Designing a minibinder against an archaeal phosphoserine phosphatase

Our target is phosphoserine phosphatase from Candidatus Bathyarchaeota archaeon.

Here is its sequence: MLVSFVKSRFKLVAFDLDGTLTRITSVWEYLHTRFGTIGKARVNADLFFRGCISYEEWARLDTSLWRGIPAKDVMEALSEIEYVDGAEYVMDALRSAGVRTLIISAGLQELADIAARRLGVDYAIANRLVVVDGILTGGIEVRVGIGDKGRILRSFMEFLCIDRGAVAAVGDDISDISLFEEAGFRIAFNPKVEAVRKVADVVVESADLRSILPYLMEF

And here is the starting binder: MSDFDSDDLEDLLRAVLAAMTFFSLDTLIEYLEERADETDDPRAKRRLQRQAIIAEDILQRFRR

Every structure and outcome here is a computed prediction, untested by experiment.

We begin with F22W and T27Y. The binder's F22 sits among the target's W28, Y55, W58 and A59, and its T27 hydrogen-bonds to target E29. This form of the binder is predicted to grip the target far less tightly. No reliable pose emerges; perhaps tryptophan overfills the pocket, or tyrosine cannot replace threonine's short hydrogen bond.

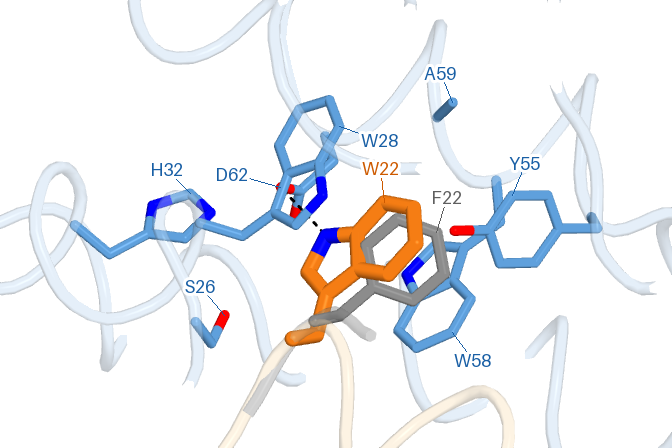
F22W beside target W28, Y55 and W58, with the old side chain gray, the new one orange and target residues blue. The close-ups each come from a single predicted structure, whose polar contacts are dashed; only those that persist from model to model count as bonds in the text.

Trial 2 makes T21H and S24T in the starting binder, whose T21 hydrogen-bonds to target S26 and Y55, and whose S24 bonds to target E29. The way I see it, the pair is a large predicted loss for binding. The binder cannot be placed with confidence, so I can only suspect crowding at these small polar positions.

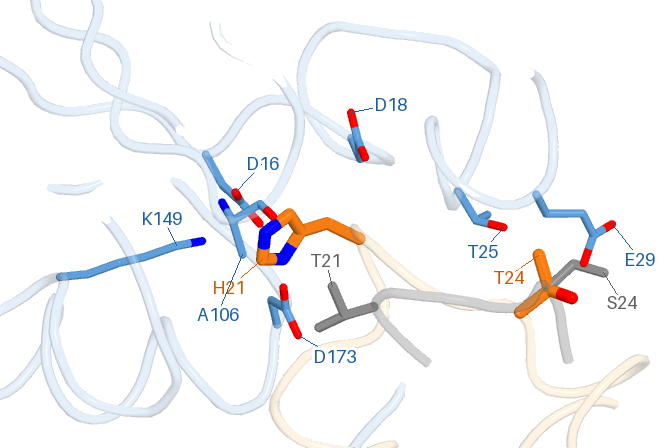
T21H and S24T laid onto the earlier pose, near target T25, E29 and D173.

Next come L17R and T21Q, changing that same threonine and a leucine resting on target I174. Following these substitutions, the target is expected to be bound far worse than by the starting design. There is no dependable pose, but charged arginine may suit that hydrophobic contact poorly.

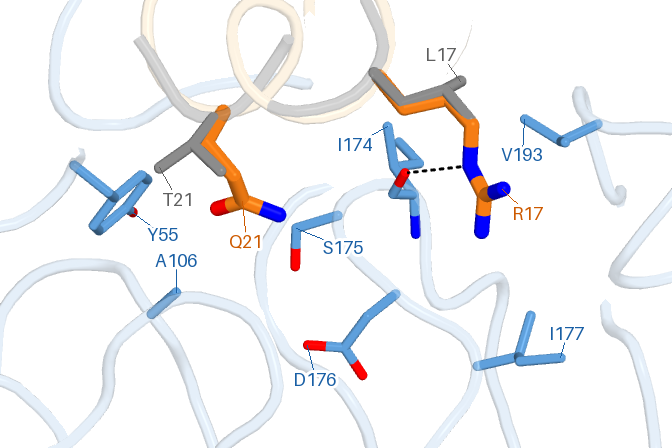
L17R and T21Q with target Y55, I174 and S175.

Trial 4 combines F22P, at the aromatic pocket, with Y31W and R35F. Binder Y31 lies against target R42, A45, D46 and F49, and binder R35 forms a salt bridge with that D46. The computed outcome is a large loss of binding, with the placement unresolved. One plausible cause is proline, which lacks a backbone NH and could distort the segment that bonds to target S26 and E29.

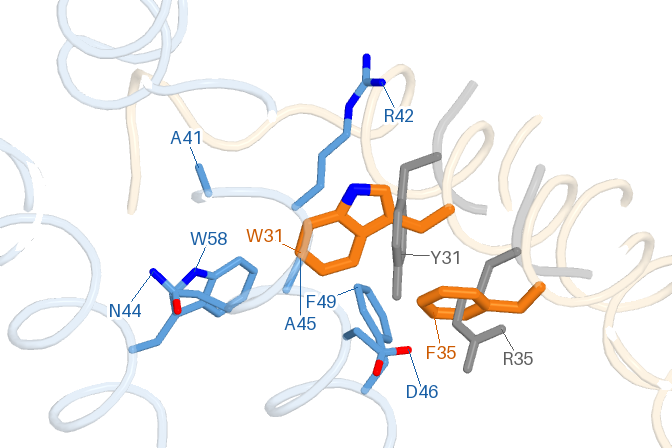
Y31W and R35F laid onto the earlier pose, near target R42, D46 and F49.

Now we pair Y31W with L48F, which replaces a leucine with no steady target contact. Following these substitutions, the binder is predicted to bind more tightly than the starting design. Its W31 covers target I38, A41, R42 and A45, while its F48 reaches target F49 and R50. Its N-terminus also picks up target G51 and S54, though a few contacts elsewhere disappear. The larger rings probably bury more surface, but I cannot divide the credit. We carry both forward in the best design so far.

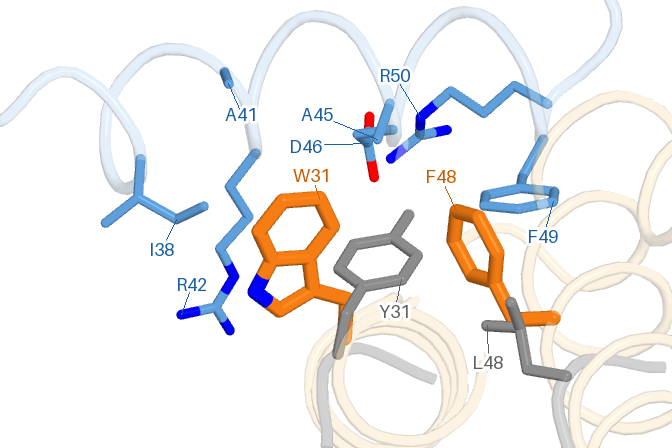
Y31W and L48F with target I38, R42, F49 and R50.

Trial 6 tries F4Y and F23K. Binder F4 touches target F48 and I146, and binder F23 nestles among target E29, H32, I38, A41 and W58. This form is modelled as gripping far less tightly, and has no trustworthy pose. Putting lysine's charge in a largely hydrophobic hollow seems the likelier problem.

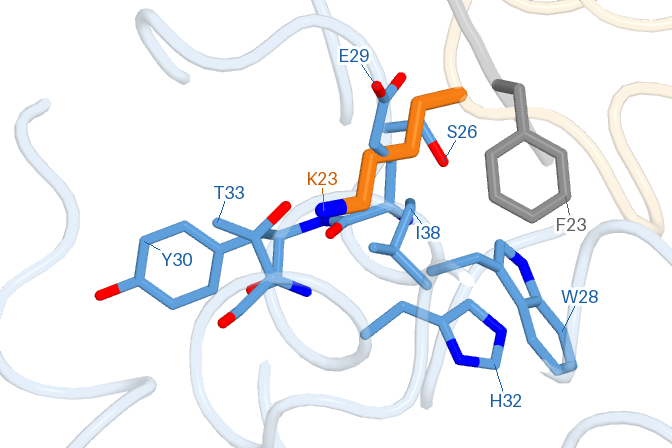
F23K laid onto the earlier pose, near target E29, H32 and I38.

Next are D5G, A19G and W31Y. Binder D5 touches target G51, binder A19 meets target F49 and W58, and the tryptophan covers the target helix around A41. As I see it, the trio is a large predicted loss. The pose shifts, binder G5 loses contact and G19 only grazes its partners, although the tyrosine bonds to target D46. Glycine may loosen the first helix and leave a gap, compounding the tryptophan's removal.

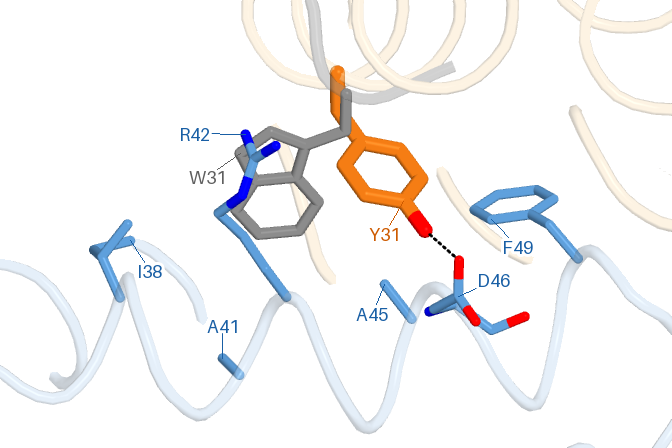
W31Y with target R42, A45, D46 and F49.

Trial 8 makes D3N and Q51R. Binder D3 touches target S54 and bonds to the backbone of target Y55; binder Q51 rests on target F49 and bonds to its backbone. The target is now predicted to be bound far worse than by the best design so far. Arginine keeps the glutamine's contacts, but the binder's N-terminus lets go. That may contribute, though it hardly explains so large a drop.

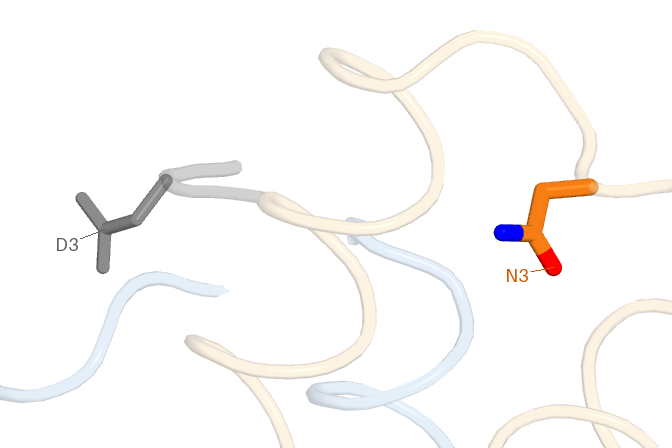
D3N, with the old binder laid onto the new pose and no target residue near enough to draw.

We turn to L32I and F62E. Binder L32 touches target F49, and binder F62 lies across target P191, K192 and V193. The predicted outcome is a large loss of binding. Isoleucine keeps its contact, while glutamate gains backbone hydrogen bonds but leaves target P191 and sits near target E194. I suspect lost ring packing and charge repulsion, and N-terminal contacts vanish too.

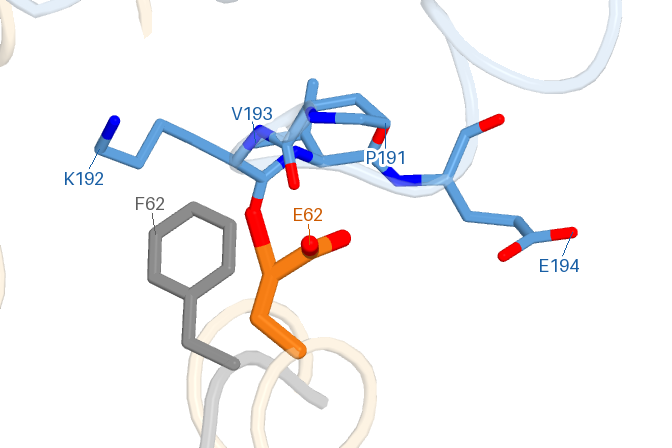
F62E with target P191, K192, V193 and E194.

Trial 10 brings F23L, in the hollow by target I38, and R35Q, whose arginine pairs with target D46 but lies near target R50. With these, the binder is expected to bind far less tightly. Its L23 retains only target W58, its Q35 scarcely reaches the target, and N-terminal contacts are lost. Leucine probably underfills the hollow.

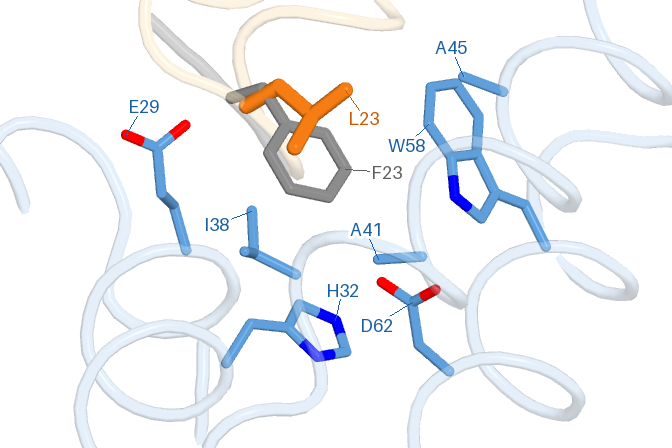
F23L with target H32, I38, A41 and W58.

Now take F22L, R47I and R61I. Binder F22 fills the aromatic pocket, binder R47 bonds to the backbone of target F49 and R50, and binder R61 just brushes target E194. This form grips far less tightly in the prediction. Without a credible pose, poorer pocket fit and lost hydrogen bonds remain guesses.

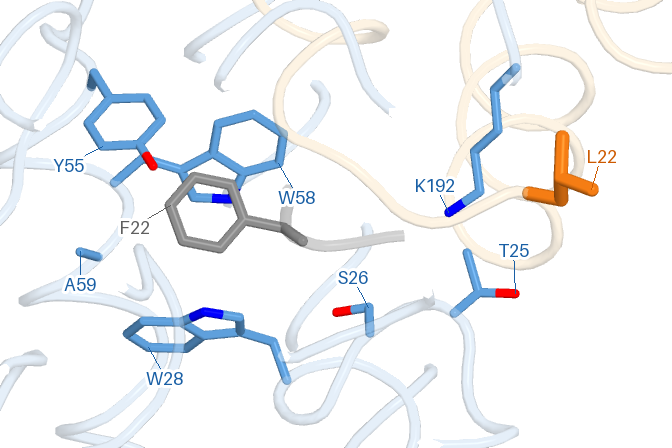
F22L laid onto the earlier pose, near target W28, Y55 and W58.

Trial 12 makes L17I, against target I174, and F22M, in the aromatic pocket. To my eye, the pair is a non-event for predicted binding, and we keep neither. Isoleucine preserves its contact. Methionine retains the backbone bonds and the target's three aromatic rings, trading target A59 for D62, while binder A18 and T21 lose contacts with target Y55. Its flexible chain seems to adapt where branched leucine may not.

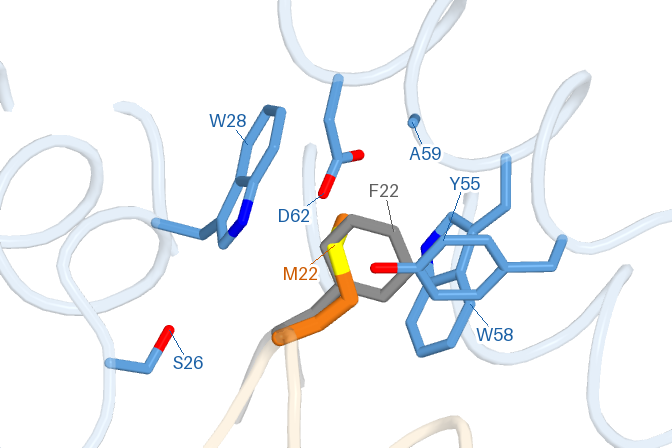
F22M with target W28, Y55, W58 and D62.

Trial 13 combines F22M, R35Q and R61E, changing the pocket phenylalanine and the arginines beside target D46 and E194. Following these substitutions, the target is predicted to be bound better than by the best design so far. Methionine sits as before, and binder Q35 touches target D46 and bonds to the backbone of target R42. Binder M20 and T21 gain target V193 and I146, respectively, while N-terminal contacts go. Removing a positive charge near target R50 may help, but binder E61 faces a like charge in target E194, so its contacts explain no gain. All three go forward together.

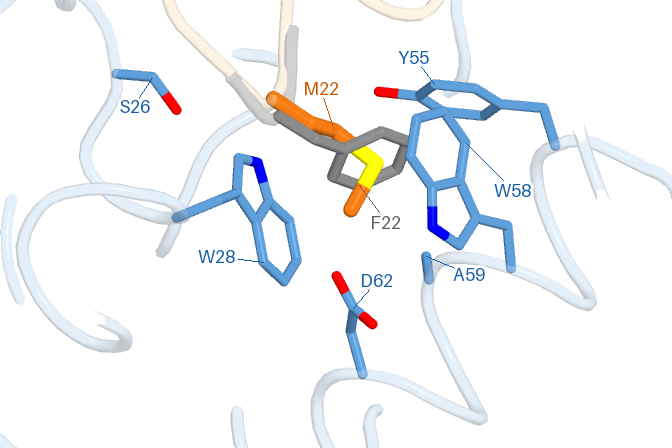
F22M with target S26, W28, Y55 and W58.

Next we try S2L and A44I. Binder S2 now has no steady contact, and binder A44 touches target R50. The computed outcome is no real change in binding, so neither is kept. Leucine stays free and isoleucine meets the same arginine, suggesting that extra bulk buys little at this edge.

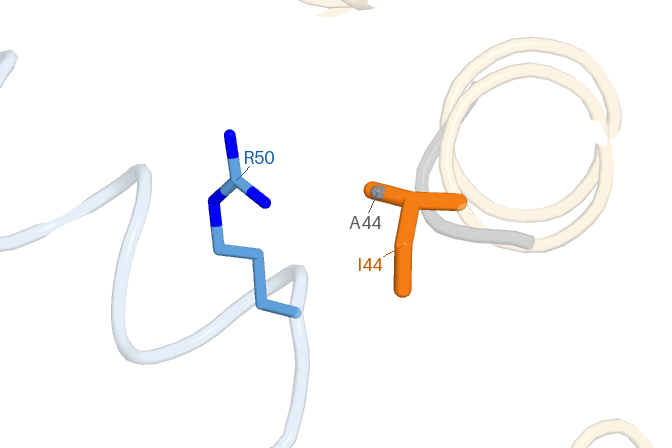
A44I with target R50.

Trial 15 makes F4Y, A18Q and F62M. Binder F4 is now off the target, binder A18 touches target Y55 and I146, and binder F62 rests on target P191 and K192. Following these, the binder is expected to bind far less tightly. Its position is uncertain, but a large loss again accompanies removal of the ring at 62.

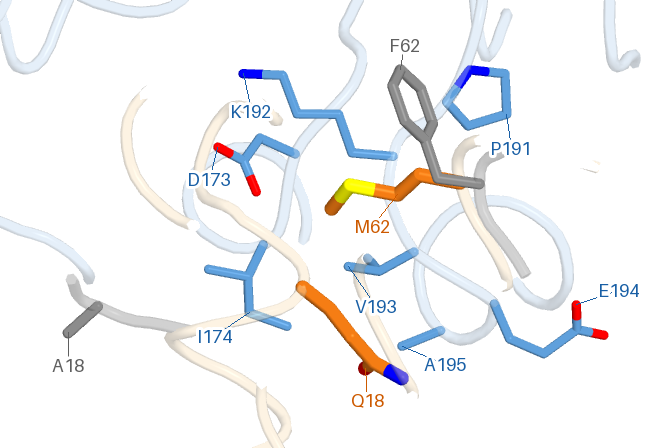
A18Q and F62M laid onto the earlier pose, near target I174, P191 and K192.

Trial 16 takes F4Y and A18Q with T21Q, whose threonine contacts target S26, Y55 and I146. This form is predicted to grip about as tightly as the best design so far, which stays. Binder Y4 is free, Q18 keeps the alanine's partners, and Q21 swaps a hydrogen bond to target Y55 for bonds to target D173 and S175. That casts suspicion on F62M in trial 15 and L17R in trial 3, although the accompanying residues differ.

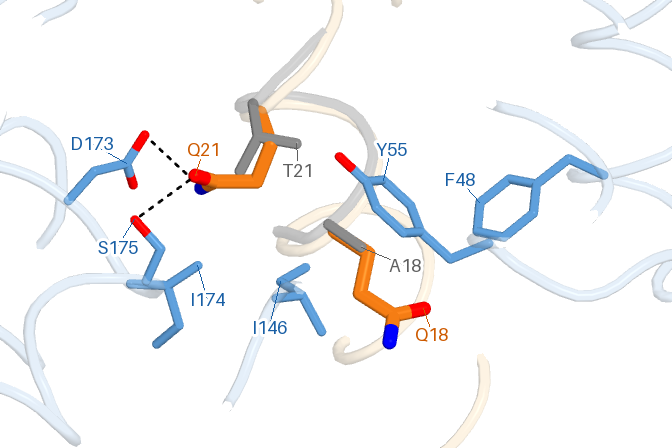
T21Q and A18Q with target Y55, I146, D173 and S175.

Trial 17 makes A15F, E38A and R64M. Binder A15 touches target F48, binder E38 forms a salt bridge with target R42, and binder R64 has no steady partner. I read this as a large predicted loss for binding. The new ring adds target G51 and methionine stays free, but the salt bridge goes, as do hydrogen bonds to the backbone of target R42 and R50. Lost charge pairing or a nudge from the ring could be responsible.

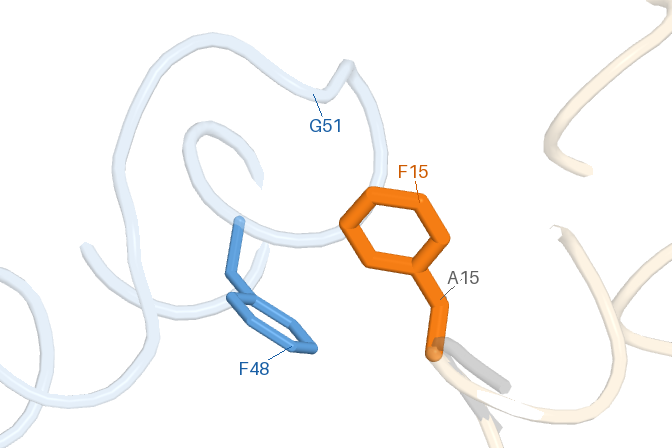
A15F with target F48 and G51.

The best design overall comes from trial 13. It carries F22M, Y31W, R35Q, L48F and R61E, and is predicted to bind far better than the start.

Here is its sequence: MSDFDSDDLEDLLRAVLAAMTMFSLDTLIEWLEEQADETDDPRAKRRFQRQAIIAEDILQEFRR

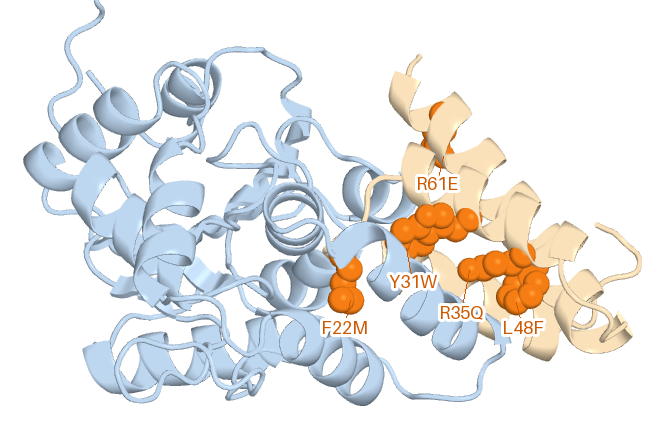
The final complex, with the target pale blue, the binder pale orange and side chains that differ from the start as orange spheres.

So what does this target want? The predictions favor methionine or phenylalanine at binder position 22, among target W28, Y55 and W58, and phenylalanine at 23 for the neighboring hollow. Around them, the binder's polar T21, S24 and T27 supply hydrogen bonds, and glutamine appears tolerable at 21. They favor the binder's W31 and F48 together along the target helix from I38 to R50, with its Q35 and E38 engaging target R42. They also favor leucine or isoleucine at binder position 17, alanine at 19 and phenylalanine at 62.

What to avoid is less certain, because substitutions come in groups. In the binder, the predictions argue against tryptophan, proline or leucine at 22, lysine or leucine at 23, arginine at 17, glycine at 19, and giving up the salt bridge at 38 or the ring at 62.